# Designing a minibinder against the RapGH repressor

The target is the RapGH repressor from Flavobacteriales, or possibly one domain of it.

Target sequence: MTLTPEKIEFLKSFGKRIETLRNEKKLSLRQLSQNCDIDYSDISKIEKGLRNIQISTILELAKGLDIQPKQLFDFETDKS

Starting binder: DDDDFDDTVQSIVKFIKIALDLYEEVKGRPGAGEILSEVLSEEKDELFKHFPDEDRADIRDFAKDFIDDVIEELEKQ

Every structure and binding outcome here is computed, not measured.

## 1. D6R+D61E+E73Y

Q: Is D6R+D61E+E73Y predicted to bind more poorly than the starting binder?

A: No, it is predicted to bind more strongly, and it becomes the working design. Binder Y73 keeps glutamate's contacts with target I55 and L59 and adds S56; an aromatic ring plausibly suits this largely nonpolar patch. Binder R6 rests against target T77, which aspartate only grazed, while position 61 stays off the interface. No single mutation can take the credit.

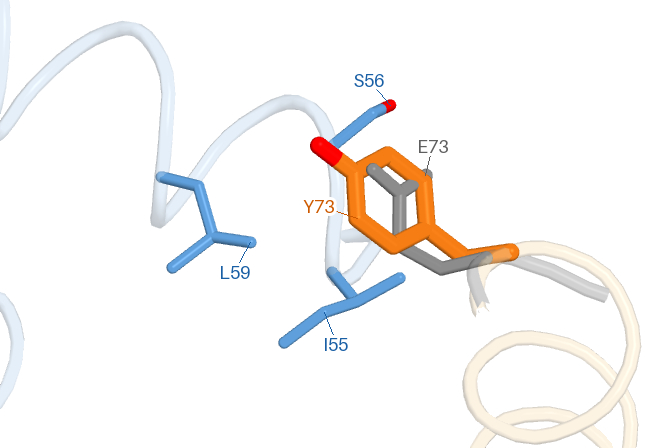
E73Y beside target I55, S56 and L59, with the old side chain gray, the new one orange and target residues blue. Only one of the repeated predictions is pictured each time, with dashes for its possible hydrogen bonds; the text goes by what most predictions agree on, which may be fewer bonds.

## 2. I12L+L20M+K64E

Q: Does I12L+L20M+K64E compromise predicted binding relative to the working design?

A: Yes, so it is set aside. Binder M20 trades leucine's contacts with target K70 and F73 for I55 and L59. Binder position 12 still meets target F10, and position 64 has no lasting partner. Binder D58 also loses a hydrogen bond to target T4.

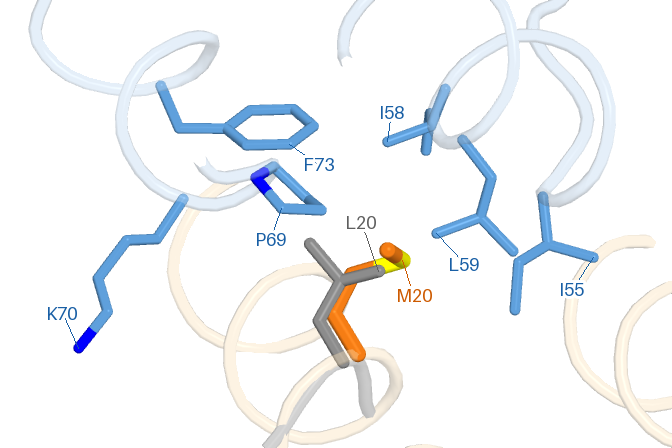
L20M among target I55, I58, L59, P69, K70 and F73.

## 3. D1S+L20M+E24M

Q: Is D1S+L20M+E24M expected to bind less or more tightly than the working design?

A: More tightly, in the model, and it becomes the working design. Binder M20 again shifts toward target I55 and L59, leaving P69, K70 and F73. Binder M24 now covers target P69, where glutamate made no stable contact; position 1 remains free. Since L20M also appears in a weaker variant, its accompanying mutations seem to matter, perhaps especially this new nonpolar contact.

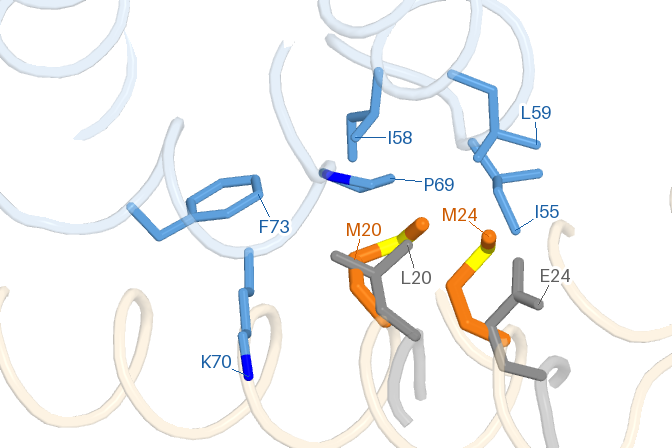
L20M+E24M with target I55, I58, L59 and P69.

## 4. I12L+P52S+D58N

Q: Is I12L+P52S+D58N a poorer predicted binder than the working design?

A: Yes. Binder position 12 keeps target F10 but loses E6, position 58 still touches target T4, and loop position 52 has no partner. Binder D55 now lies near target E6, suggesting repulsion. Both variants containing I12L fare worse, though neither isolates it.

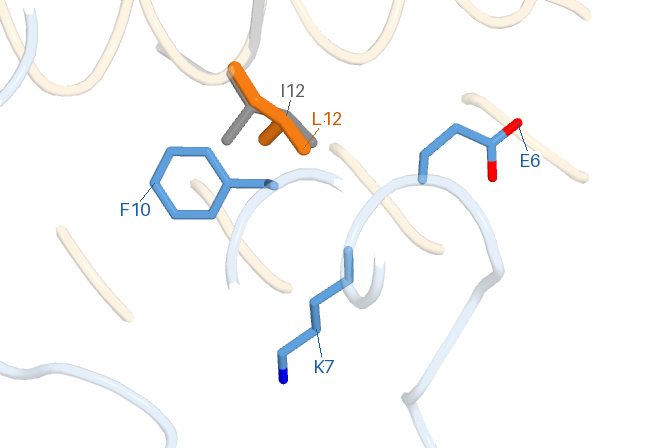
I12L near target E6, K7 and F10.

## 5. Q10V+F62I+Y73F

Q: Does Q10V+F62I+Y73F compromise modelled binding?

A: Yes, severely. The variant cannot be placed reliably, so only the old contacts offer clues. F62I removes a ring lying against target K7 and F10, and Y73F removes the hydroxyl from a side chain meeting target I55, S56 and L59. Binder Q10 only brushes target T77.

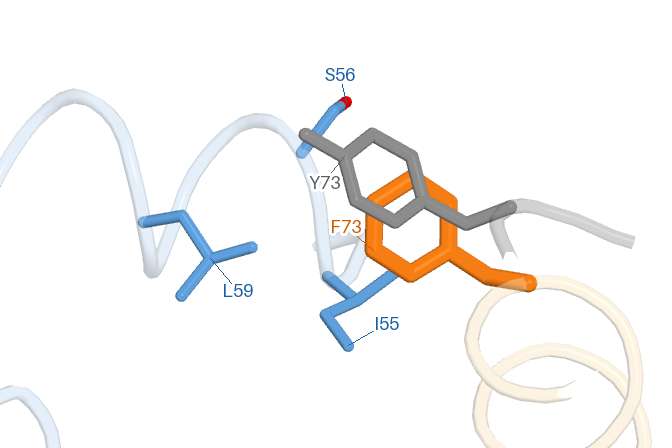
Y73F laid onto the working design's pose, beside target I55, S56 and L59.

## 6. F5E+K17R+F62N

Q: Does F5E+K17R+F62N lower or raise predicted affinity?

A: It lowers it. Binder E5 loses phenylalanine's packing against target P5 and E9 and brings a like charge near E9. Binder R17 keeps the salt bridge to target D74 but loses K70. Binder N62 exchanges target K7 and F10 for a hydrogen bond to the T2 backbone. Losing both aromatic rings probably costs more than that bond returns.

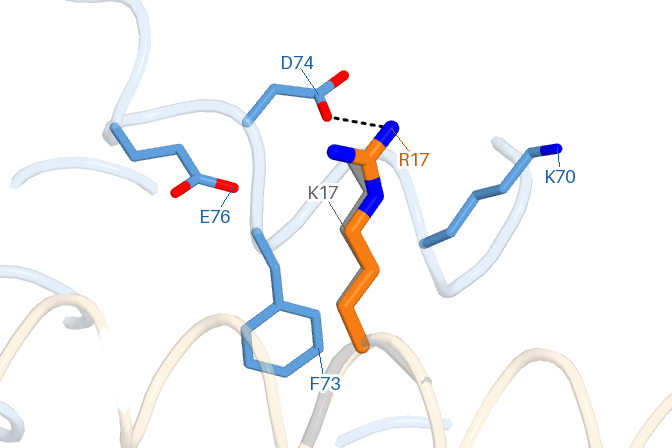
K17R with target K70, F73, D74 and E76.

## 7. I16G+F66L+Y73E

Q: Is I16G+F66L+Y73E predicted to bind more poorly than the working design?

A: Yes, far more poorly. Without a side chain, binder G16 loses target F10 and scarcely reaches F73; glycine may also destabilize helix 1. Binder L66 keeps target I55 but loses I58. Binder E73 has the same neighbours as tyrosine, but returns a charge to that nonpolar patch.

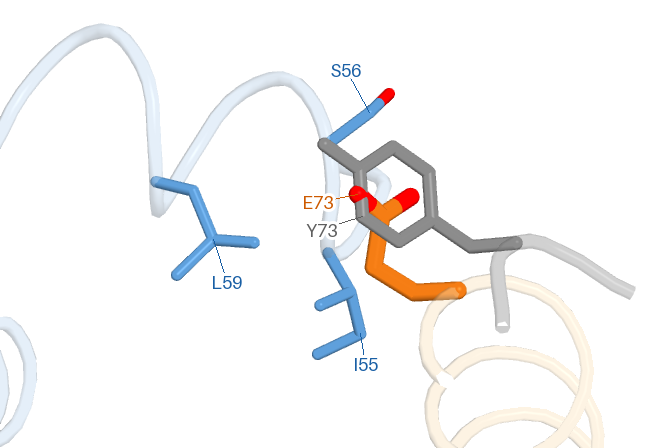
Y73E beside target I55, S56 and L59.

## 8. D2N+Q10A+I16Q

Q: Does D2N+Q10A+I16Q weaken predicted binding?

A: Yes, greatly, and no dependable arrangement emerges. In the working design, binder positions 2 and 10 contribute little contact, whereas I16 lies against target F10 and F73. Putting a polar amide beside those rings is the likeliest cause.

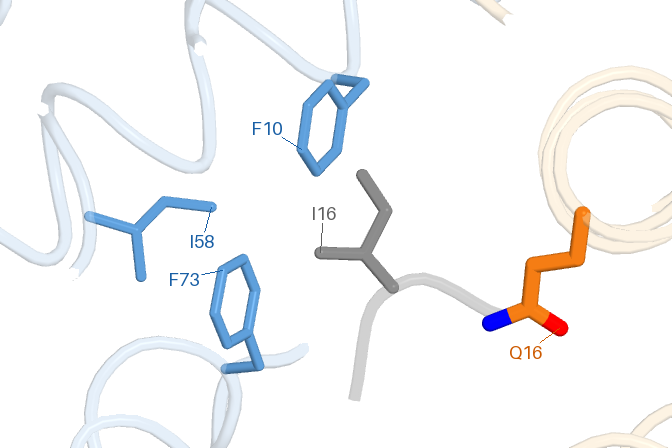
I16Q laid onto the working design's pose, near target F10, I58 and F73.

## 9. Q10H+D58M+F62Q

Q: Is Q10H+D58M+F62Q expected to bind less or more tightly?

A: Much less tightly, by prediction. Binder H10 meets target E76 instead of grazing T77, and binder M58 adds target T2 to T4. However, binder Q62 leaves target K7 and F10 to hydrogen-bond with the T2 backbone. Binder V9 also loses target F10, and the new contacts apparently cannot compensate.

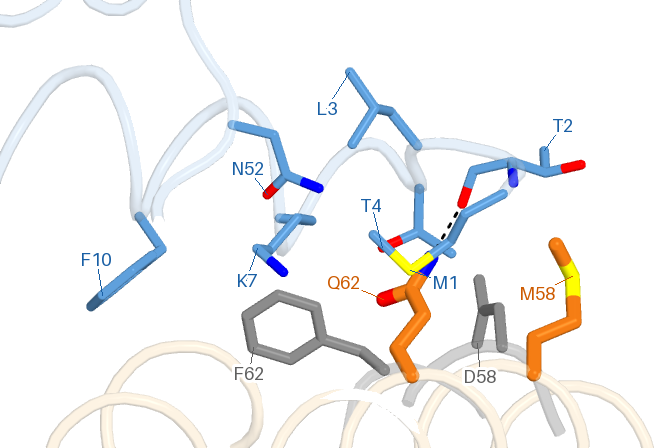
F62Q+D58M with target T2, T4, K7 and F10.

## 10. R6I+V13A+D69I

Q: Is R6I+V13A+D69I a poorer predicted binder than the working design?

A: Yes, by a wide margin, and its placement is uncertain. R6I removes the working design's salt bridge to target D78, and V13A shortens a side chain touching target F10 and F75. D69I replaces an aspartate that hydrogen-bonds to the backbone of target I55. Any of these could contribute.

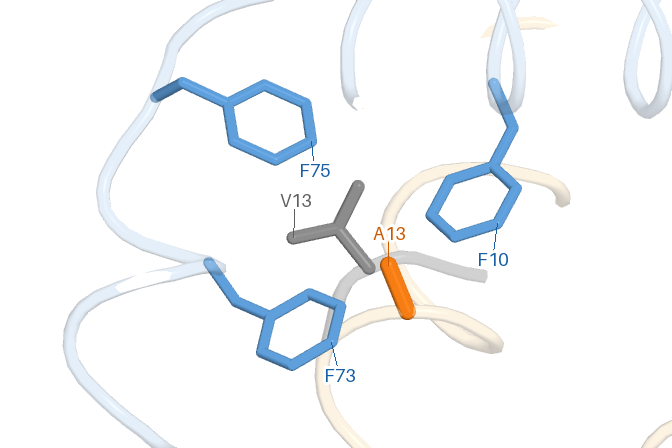
V13A laid onto the working design's pose, near target F10, F73 and F75.

## 11. I12K+D58E+E61K

Q: Does I12K+D58E+E61K compromise computed binding?

A: Yes. Binder K12 forms a salt bridge with target E6 but gives up isoleucine's contact with target F10. Binder E58 leaves target T4 and approaches the like-charged E6, while position 61 remains free. Lost packing and repulsion may outweigh the new bridge.

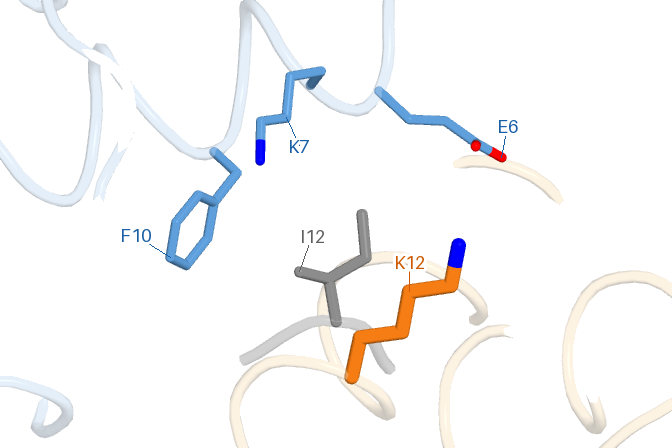
I12K near target E6, K7 and F10.

## 12. Q10F+F62L+D69E

Q: Does Q10F+F62L+D69E lower or raise predicted affinity?

A: It lowers it sharply, leaving no trustworthy model of the complex. F62L removes the ring beside target K7 and F10. D69E keeps the charge, but its extra length may disrupt the hydrogen bond to target I55. Q10F adds bulk where glutamine only skims target T77.

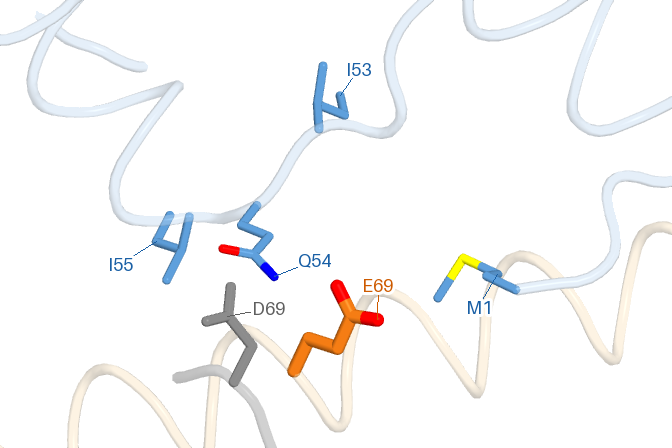
D69E with target M1, I53, Q54 and I55.

## 13. V13A+I59Q+F62L

Q: Is V13A+I59Q+F62L predicted to bind more poorly than the working design?

A: Yes, much more poorly. The binder shifts, and none of the mutated residues holds a lasting contact. Binder I59 only grazes target T4 and E6 in the working design, but binder V13 and F62 both meet target F10. Shrinking them together may release a central anchor.

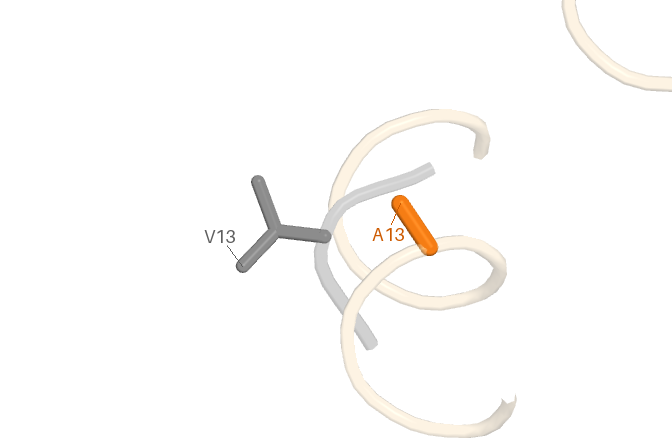
V13A with the old binder laid onto the new pose and no target residue close enough to draw.

## 14. I12V+K17V+V70A

Q: Does I12V+K17V+V70A weaken modelled binding?

A: Yes, drastically, and the binder finds no convincing position. K17V removes the salt bridge to target D74 and the long chain touching target K70 and F73. I12V trims a side chain beside target E6 and F10, and V70A one beside target I55. These losses may add up.

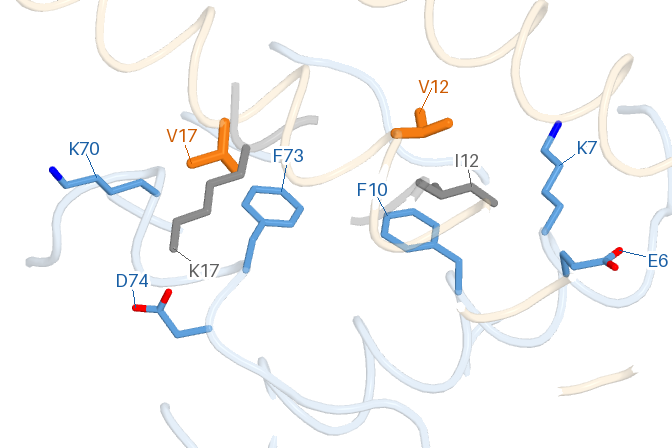
K17V+I12V laid onto the working design's pose, with target E6, F10, K70, F73 and D74.

## 15. I12Y+M20V+Y23I

Q: Is I12Y+M20V+Y23I expected to bind less or more tightly?

A: Predicted binding is comparable, so the working design stays. Binder Y12 keeps target E6 but loses F10, and binder I23 keeps target I55 but loses L59. Binder V20 switches from target I55, I58 and L59 to P69, K70 and F73, which may offset those losses.

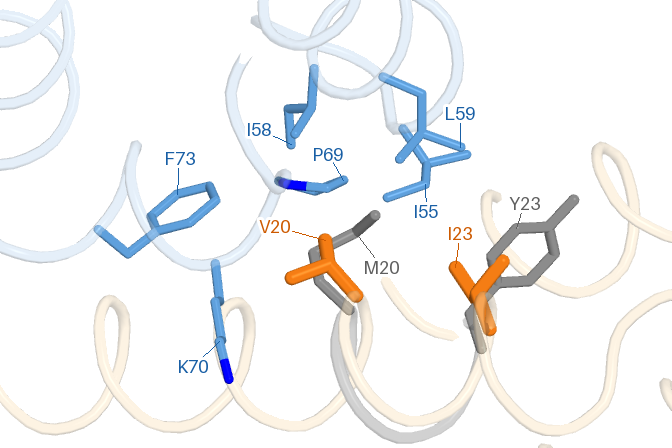
M20V+Y23I among target I55, I58, L59, P69, K70 and F73.

## 16. R6A+V13K+D58G

Q: Is R6A+V13K+D58G a poorer predicted binder than the working design?

A: No, it roughly matches it, and is not carried forward. Binder A6 loses the salt bridge to target D78, binder G58 hardly reaches target T4, and binder K17 loses its bridge to target D74. In possible compensation, binder K13 keeps target F10 and F75, adds F73 and T77, and hydrogen-bonds to the F73 and F75 backbone.

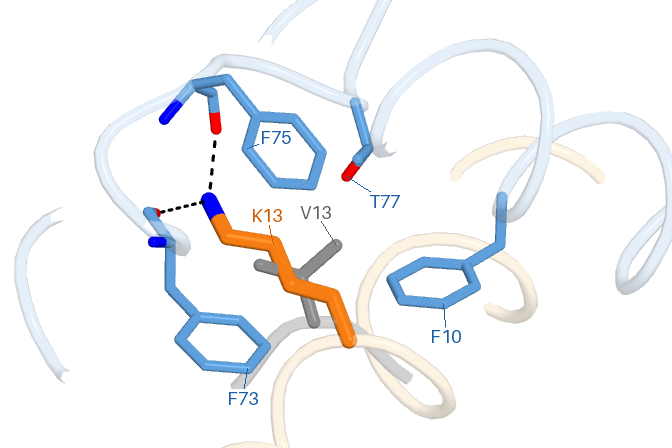
V13K with target F10, F73, F75 and T77.

## What the target wants from a binder

The best design is variant 3, carrying D1S+D6R+L20M+E24M+D61E+E73Y. It is predicted to bind far better than the start, with a confidently modelled interface.

Final binder: SDDDFRDTVQSIVKFIKIAMDLYMEVKGRPGAGEILSEVLSEEKDELFKHFPDEDRADIREFAKDFIDDVIEYLEKQ

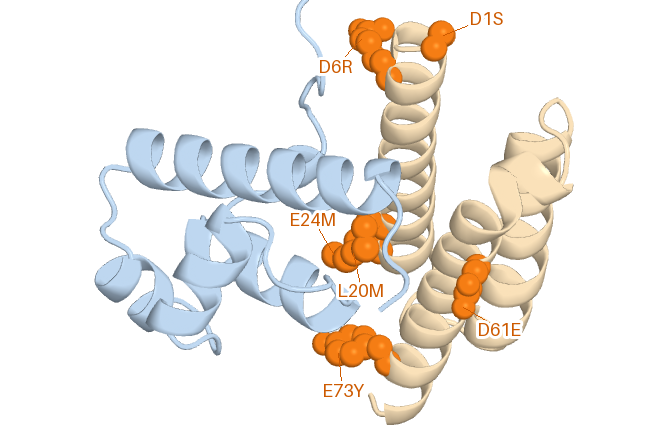
The final complex, with the target pale blue, the binder pale orange and side chains that differ from the start as orange spheres.

The predictions favor a largely nonpolar face on binder helices 1 and 3, although grouped mutations make each position's role an inference. Binder V9, I12, V13, I16 and F62 surround target F10. Every variant replacing binder F62 or I16 fares worse, suggesting an aromatic ring at 62 and hydrophobic bulk at 16. Position 13 accommodates valine or lysine, while both alanine variants fare far worse.

Binder M20, Y23, F66, V70 and Y73 cover the patch formed by target I55, I58 and L59, and binder M24 extends to target P69. Nonpolar or aromatic side chains are favored here, with some latitude at 20 and 23.

Around these patches, the predictions favor keeping binder F5 against target P5 and E9, and binder D69 bonded to the backbone of target I55. Binder R6 and K17 pair with target D78 and D74, though one comparable variant does without both bridges. Avoid shrinking central side chains, trading their packing for isolated polar bonds, or bringing acidic groups close to target E6 and E9.